Engineer: The target is CyaY, a bacterial iron donor protein, and the binder is an antibody Fv.

Target sequence: MMDEARYNQLVAAVFKRMLAAADAIDPDVLEAESTGDMLTLTARSREKCIVNTQRAVKQIWVAGQGQGIHFGYDEATGTWLDDKGRGLELFRFVAEVVHHISDVDFVYPS

Starting design: VH: QVQLVQSGAEVKKPGASVKVSCKAFGYIFTGYFIHWVRQAPGQGLEWVGWIDPASGKTNYAQKFQGRVTMTRDTSISTAYMELSRLRSDDTAVYYCARLNIRFTYFGIWGQGTMVTVSS VL: DIQMTQSPSSVSASVGDRVTIACRASESIDNYLNWYQQRPGKAPQLLIYAASSLHSGVPSRFSGSGSGTDFTLTINSLQPEDFATYYCQQLDRRPWTFGGGTKLEIK

Co-folded model of the target and the binder:
Amino acid sequence: MMDEARYNQLVAAVFKRMLAAADAIDPDVLEAESTGDMLTLTARSREKCIVNTQRAVKQIWVAGQGQGIHFGYDEATGTWLDDKGRGLELFRFVAEVVHHISDVDFVYPS
Amino acid sequence: QVQLVQSGAEVKKPGASVKVSCKAFGYIFTGYFIHWVRQAPGQGLEWVGWIDPASGKTNYAQKFQGRVTMTRDTSISTAYMELSRLRSDDTAVYYCARLNIRFTYFGIWGQGTMVTVSS
Amino acid sequence: DIQMTQSPSSVSASVGDRVTIACRASESIDNYLNWYQQRPGKAPQLLIYAASSLHSGVPSRFSGSGSGTDFTLTINSLQPEDFATYYCQQLDRRPWTFGGGTKLEIK
């Protein structure tokens, strides 16, 4: 069972990594806005990818292109996987949505 | 061109194991989950499990838990499915398929590997 | 497990006909329903995803509809190359289950 401090640490790492990827992109192409609980990536077309915390269930929710996907943290692999077991991974899902709405590669720094 | 190429047909005796390979071409192998689906002769399709090539994480259908092992070698862009303690009802064509990230479908399939289990 | 029931199990039709294939889920799967075509000796190929979205490169004579439990695949103006078996598949809940198939024979 994940405690609140662990969850906060993991979420902060997710947002930091996604913001770093967004910083490499011209803000006229993709604009990033963040609070402590929500990251919004907005394309030139005004289409959005929204990354939101779900603190009660220790998940991250991503909305884009008419879908809302919940991701849980897998401690064994250190990855965020969709809660239905379909084989969706958080960072790759966000990168694919961003590519579709903005036509740029969303590249995470190492 | 994006494709998945599988190893050749196998004939095995009951109780043996088989390992099927699935080599990826034309895309970043670690970017997409690989699913395995089988089809018994004259029958429909049955999901076996998936592997994330990046992390090595696996997920198996309950029916195969304890008998299936999925692995990969990222240096040669190849996924593997090993099925142990084979039974005659494991006779099937085994497919690998790449999951589309955005819309959860299998858009790219390997050509299939016939595995025949007979005494 | 979610059971996927296809009907009919086979159908014979002529070139130019309109063919409809039904798929019923034992529980609601919203729109997490895919349609695949499988030609003899070949791997399945995606036709329709998300119940009604046409996959890239698939001819516009194919269409899908439905949500919840009842879905259809329609082929308008059947062509000789449409001889195949058609499968529905749900991706709402593990294990990902397929329908039993509908074999389309062109007469």

Where on CyaY does the antibody sit?

Analyst: It covers the target loop from K84 to E89, the helix carrying R92 to H100, and neighbouring strand residues such as Q67, D74 and L81. All the structures and binding effects here are computed, not measured. Numbering runs sequentially along each chain, with antibody residues marked VH or VL. Each trial alters the best design so far, called the reference, and is compared with it.

Engineer: How does VH F33Y, in CDR-H1, fare?

Analyst: It comes out far behind in the prediction. The phenylalanine lies against target G87 and E89, while the tyrosine variant cannot be placed reliably. The added hydroxyl may lack room so close to the loop, but there are no dependable contacts to confirm that.

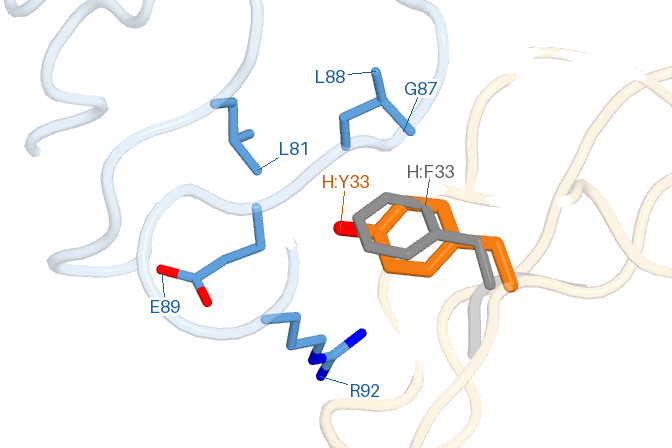
VH F33Y near target G87, E89 and R92, with the old side chain gray, the new one orange and target residues blue. The close-ups each come from a single predicted structure, whose polar contacts are dashed; the text counts only contacts that most of the models share.

Engineer: What about VL W96F, in CDR-L3?

Analyst: That design is far more likely to bind, by the model, and becomes the reference. Both rings touch target G85 and R86. With phenylalanine, VL L91 also leans on target R86, VL R93 reaches target K84, and VL R94 forms a backbone-to-backbone hydrogen bond with that lysine. The smaller ring probably lets CDR-L3 settle more closely around the target loop.

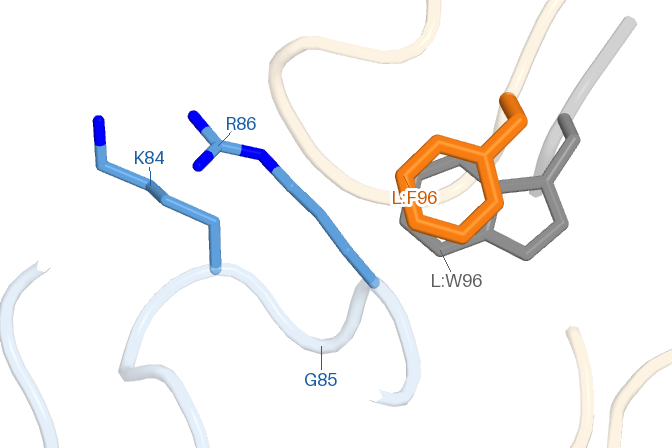
VL W96F beside target K84, G85 and R86.

Engineer: And VL L91V, in the same CDR?

Analyst: It is superior by the score and joins VL W96F in the reference. Valine keeps the backbone hydrogen bond to target R86 but gives up leucine's packing there. VL D92 gains a salt bridge with target K84, and VL R94 meets target G85. Meanwhile VL F96 leaves that glycine, and VH H35 loses its hydrogen bond to the target R86 backbone. The shorter side chain seems to allow a shift that pays off overall.

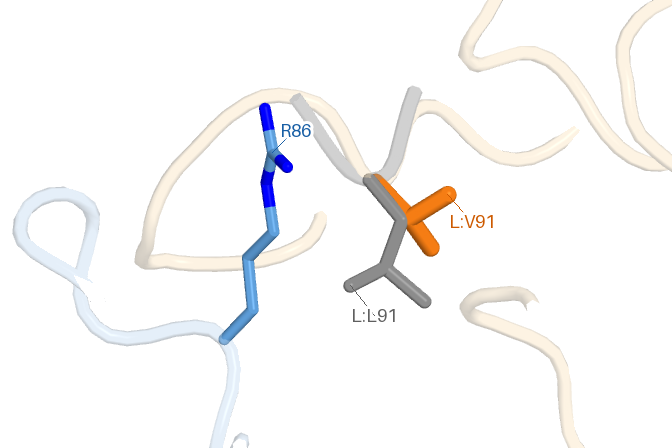
VL L91V next to target R86.

Engineer: What does VL R94S do, further along CDR-L3?

Analyst: It comes out level in the prediction, so arginine stays. Serine preserves the backbone hydrogen bond with target K84 and the contact with G85, which suggests that neither needs a long, charged side chain. VH W50 gains contact with target R86, and VH N59 a hydrogen bond to the target G85 backbone, without a net benefit.

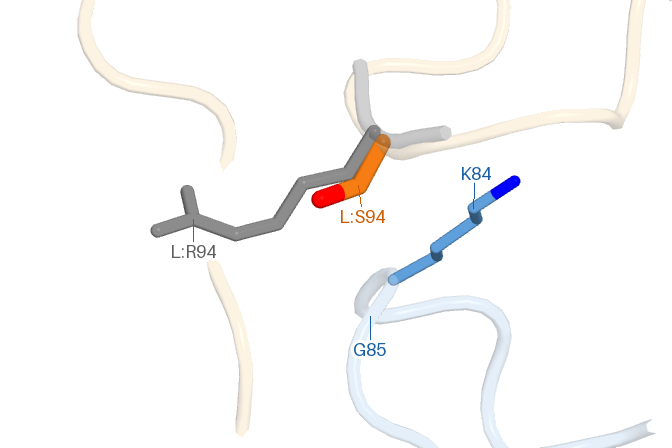
VL R94S with target K84 and G85.

Engineer: And VL R94F at that position?

Analyst: By the score it is far inferior. Phenylalanine makes the same backbone bond to target K84 and touches G85 as arginine does, so the contacts do not explain the drop.

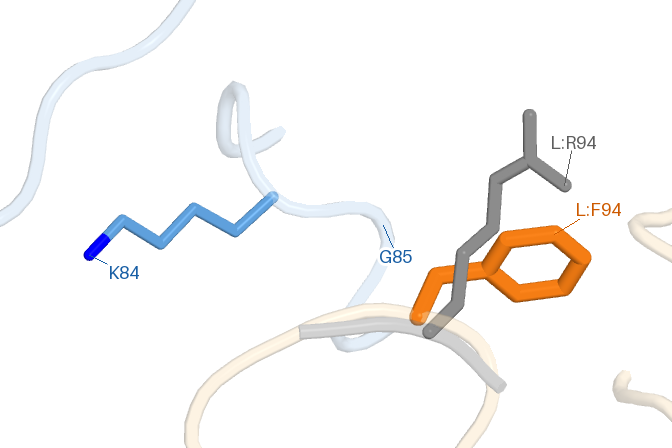
VL R94F with target K84 and G85.

Engineer: How does VL Y32D, in CDR-L1, compare?

Analyst: The model makes it far less likely to bind. Tyrosine lies along target R86 and hydrogen-bonds to it, whereas aspartate offers a salt bridge. VH I101 also loses target F93, and VL R93 and R94 lose their hold on target K84. Charge pairing appears to be a poor substitute for a broad ring against this arginine.

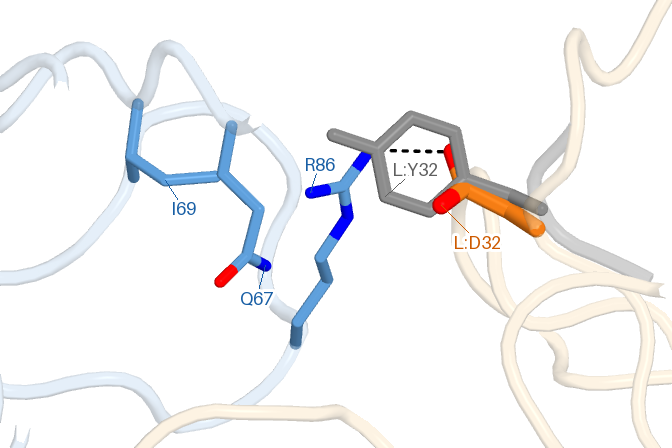
VL Y32D near target Q67, I69 and R86.

Engineer: What happens with VH F103Y, in CDR-H3?

Analyst: It ties with the reference by the score and is not kept. Either ring rests on target Q67, and the hydroxyl finds no new partner. Neighbouring VH R102 loses a hydrogen bond to target Q65 at no evident cost.

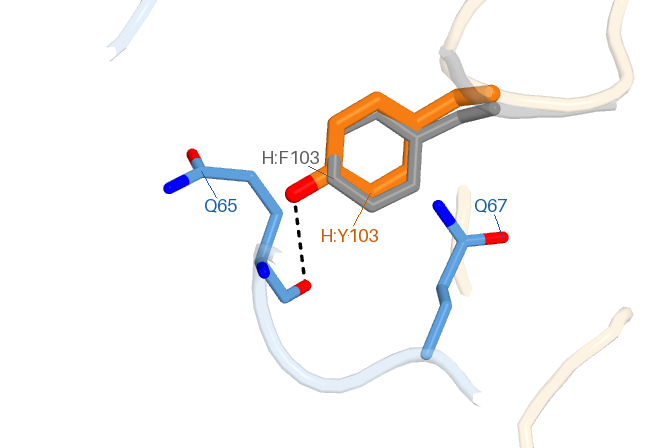
VH F103Y beside target Q65 and Q67.

Engineer: And VH F103M?

Analyst: It is about as likely to bind, by the model, so phenylalanine remains. Methionine only grazes target Q67, which picks up a hydrogen bond from VL Y32. The ring's contact with that glutamine seems either minor or easily compensated.

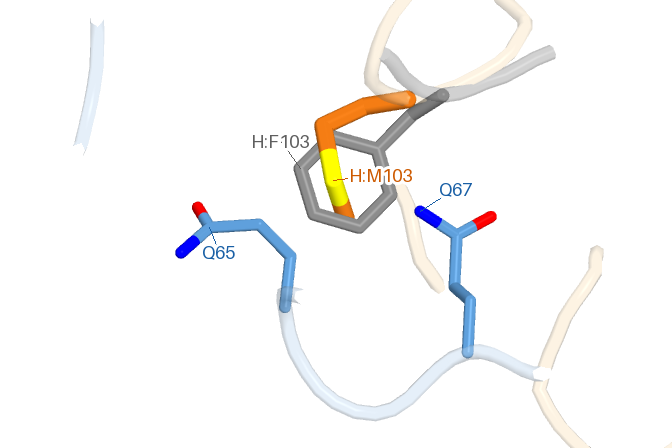
VH F103M beside target Q65 and Q67.

Engineer: What about VH I101N, also in CDR-H3?

Analyst: This change comes out behind in the prediction. Isoleucine sits against R92, F93 and E96 on the target helix, and asparagine keeps R92 and E96 but misses F93. VH F33 gains target R92 and VL F96 gains target G85, but VL D92 loses its salt bridge with target K84, and VL R94 lets go of target K84 and G85. The cost may lie in giving up nonpolar packing with little in return, in the loosened CDR-L3, or in both.

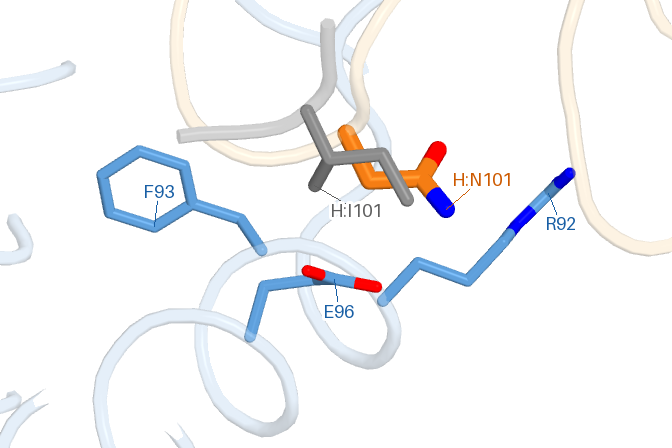
VH I101N against target R92, F93 and E96.

Engineer: How does VH N100R, one position earlier, turn out?

Analyst: It is inferior by the score. Asparagine scarcely reaches target L88, while arginine forms a salt bridge with target E96, and VL Y32 adds a hydrogen bond to target Q67. These gains leave the result unexplained, and show that a new salt bridge need not improve predicted binding.

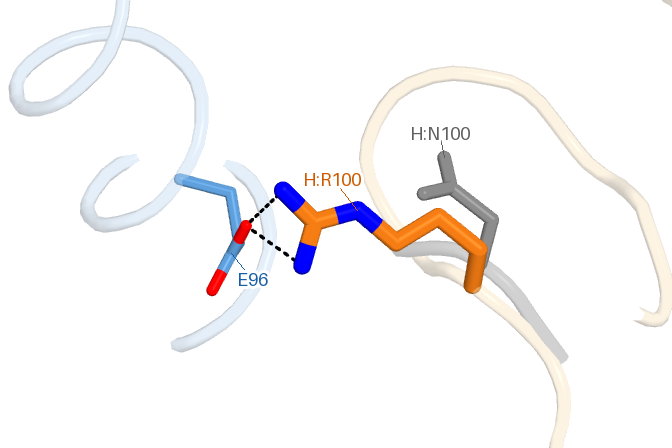
VH N100R with target E96.

Engineer: And VH R102L, in the same loop?

Analyst: It comes out ahead in the prediction and enters the reference alongside the two VL changes. Arginine hydrogen-bonds to target Q65 and H100 and lies against E96, V97 and H100. Leucine keeps the backbone hydrogen bond to target Q67 and nestles among Q65, F93, V97 and H100. VH F103 moves from target Q67 to H100, and VL Y32 bonds to target Q67. A compact hydrophobic side chain probably suits the nonpolar surface of target F93 and V97 better than a charged one.

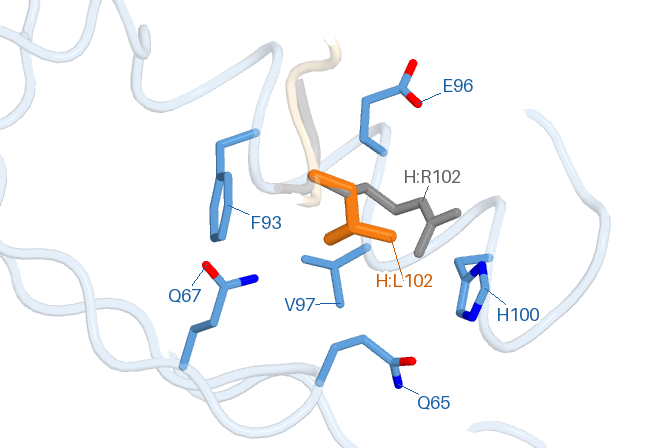
VH R102L among target Q65, Q67, F93, E96, V97 and H100.

Engineer: What does VH I101T do in that reference?

Analyst: The prediction puts it level, and isoleucine stays. Threonine holds on to target F93 but drops R92 and E96, while VH L102 takes up contact with target E96. Its branched shape and methyl group may preserve enough of isoleucine's packing.

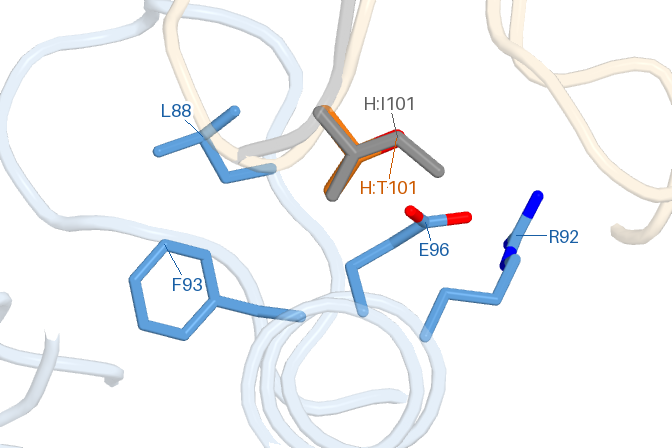
VH I101T near target L88, R92, F93 and E96.

Engineer: And VH I101R?

Analyst: By the score it is on a par with the reference, which stands. Arginine loses target F93 but keeps R92 and E96, forming a salt bridge with the latter. VH L102 also touches target E96, and VH H35 regains its bond to the target R86 backbone. These gains plausibly offset the missing nonpolar contact.

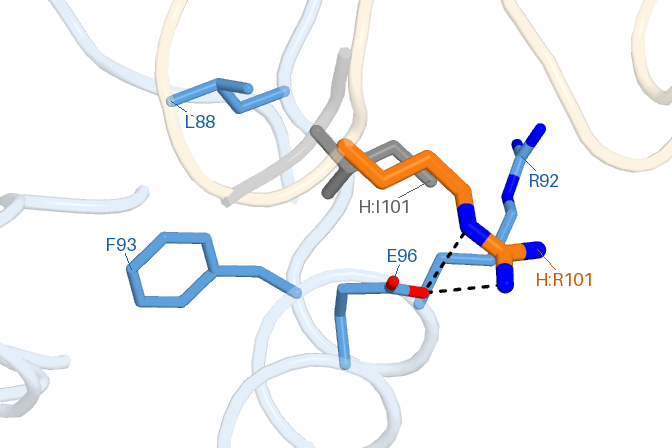
VH I101R near target L88, R92, F93 and E96.

Engineer: Back in CDR-L1, how does VL Y32W fare?

Analyst: The model finds it about equally likely to bind, so it is not carried forward. In this reference, tyrosine touches and hydrogen-bonds to target Q67 and R86. Tryptophan lacks those bonds but covers target I69 and R86. Together with the aspartate trial, this suggests that aromatic surface matters more here than polar bonding.

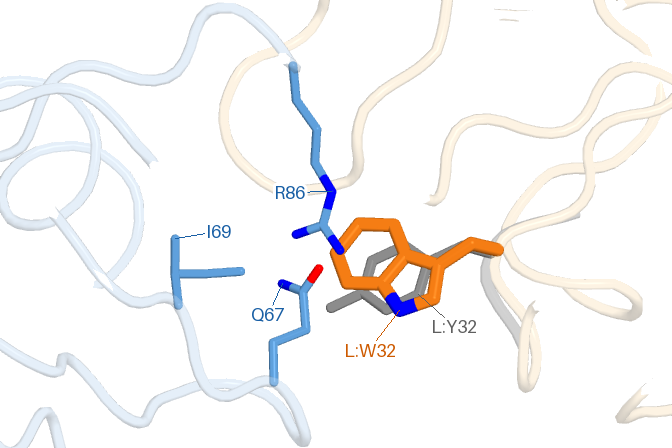
VL Y32W beside target Q67, I69 and R86.

Engineer: What about VH I101E?

Analyst: It is less likely to bind, by the model. Glutamate leaves target R92, F93 and E96 and touches L88 instead. VH F33 gains target R92, and VH L102 trades target Q65 for E96. The negative charge of target E96 may be turning the glutamate away from the helix.

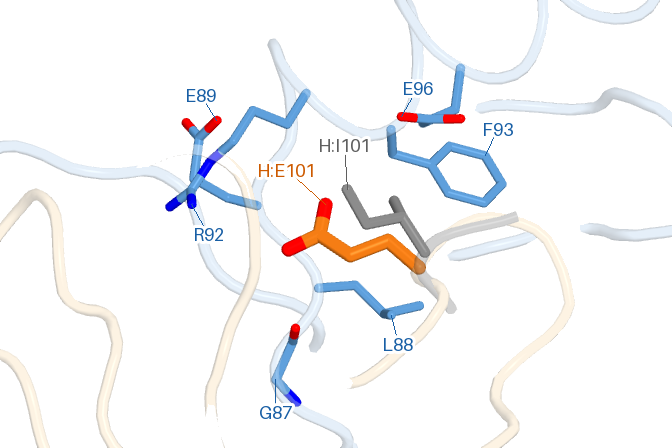
VH I101E with target L88, R92, F93 and E96.

Engineer: How does VH K57R, in CDR-H2, compare?

Analyst: The two come out even in the prediction, and lysine is retained. Both form a salt bridge with target D74 and rest against T77 and L81, though arginine loses the close packing on that aspartate. Either long, positive side chain seems to serve.

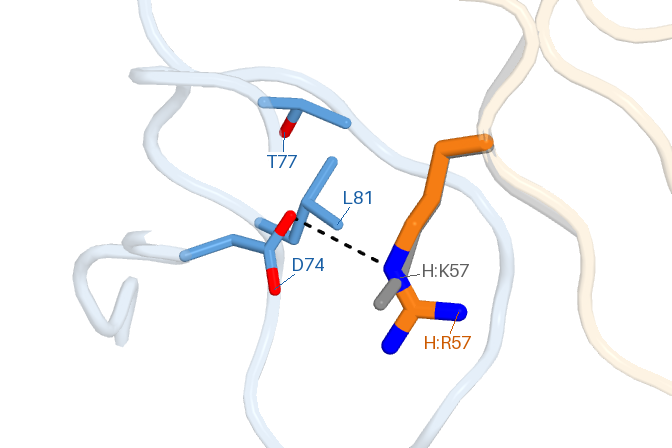
VH K57R next to target D74, T77 and L81.

Engineer: And VH I101D, in CDR-H3?

Analyst: That one falls behind in the prediction. Aspartate loses isoleucine's packing on target R92, F93 and E96 and puts its negative charge near that glutamate. Again VH F33 gains target R92, while VH L102 exchanges target Q65 for E96. Lost packing and charge repulsion are the likely causes.

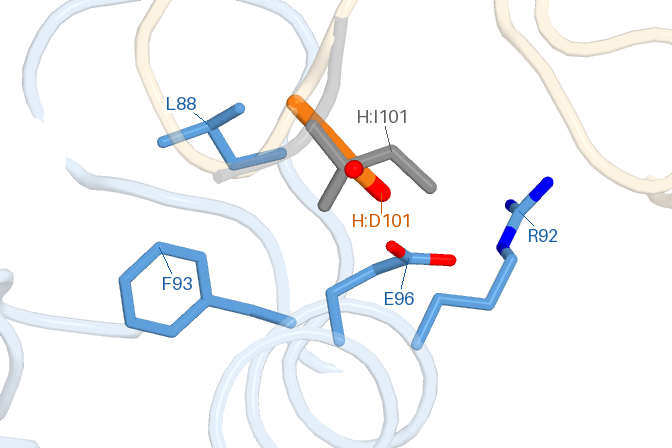
VH I101D near target L88, R92, F93 and E96.

Engineer: Which design is best overall?

Analyst: The one carrying VL W96F, VL L91V and VH R102L. It comes out far ahead of the starting design in the prediction, and its interface is modelled with confidence.

Final design: VH: QVQLVQSGAEVKKPGASVKVSCKAFGYIFTGYFIHWVRQAPGQGLEWVGWIDPASGKTNYAQKFQGRVTMTRDTSISTAYMELSRLRSDDTAVYYCARLNILFTYFGIWGQGTMVTVSS VL: DIQMTQSPSSVSASVGDRVTIACRASESIDNYLNWYQQRPGKAPQLLIYAASSLHSGVPSRFSGSGSGTDFTLTINSLQPEDFATYYCQQVDRRPFTFGGGTKLEIK

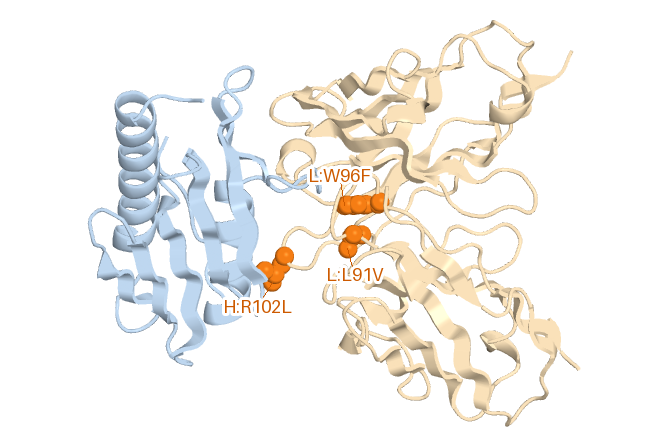
The whole final complex, with the target pale blue, the binder pale orange and the side chains changed by VL W96F, VL L91V and VH R102L as orange spheres.

Engineer: So what does this target want from a binder?

Analyst: The predictions favor a close fit around the target loop from K84 to G87, above all at R86. That means an aromatic ring at VL 32 and moderately sized hydrophobic residues in CDR-L3, with phenylalanine over tryptophan at VL 96 and valine over leucine at VL 91. VL D92 pairs with target K84 and R86, and VH W50 and D52 engage target G85 and R92 respectively, though no trial tests those three.

On the target helix, the predictions favor leucine at VH 102 against target F93, V97 and H100. VH 101 does equally well with isoleucine or threonine touching target F93, or with arginine pairing with target E96. Lysine or arginine suits VH 57 opposite target D74, and VH 103 accepts phenylalanine, tyrosine or methionine.

The largest predicted penalties come from tyrosine in place of phenylalanine at VH 33, aspartate at VL 32 and phenylalanine at VL 94, where arginine or serine serves. The predictions also disfavor asparagine or an acidic residue at VH 101, and arginine at VH 100 despite its salt bridge.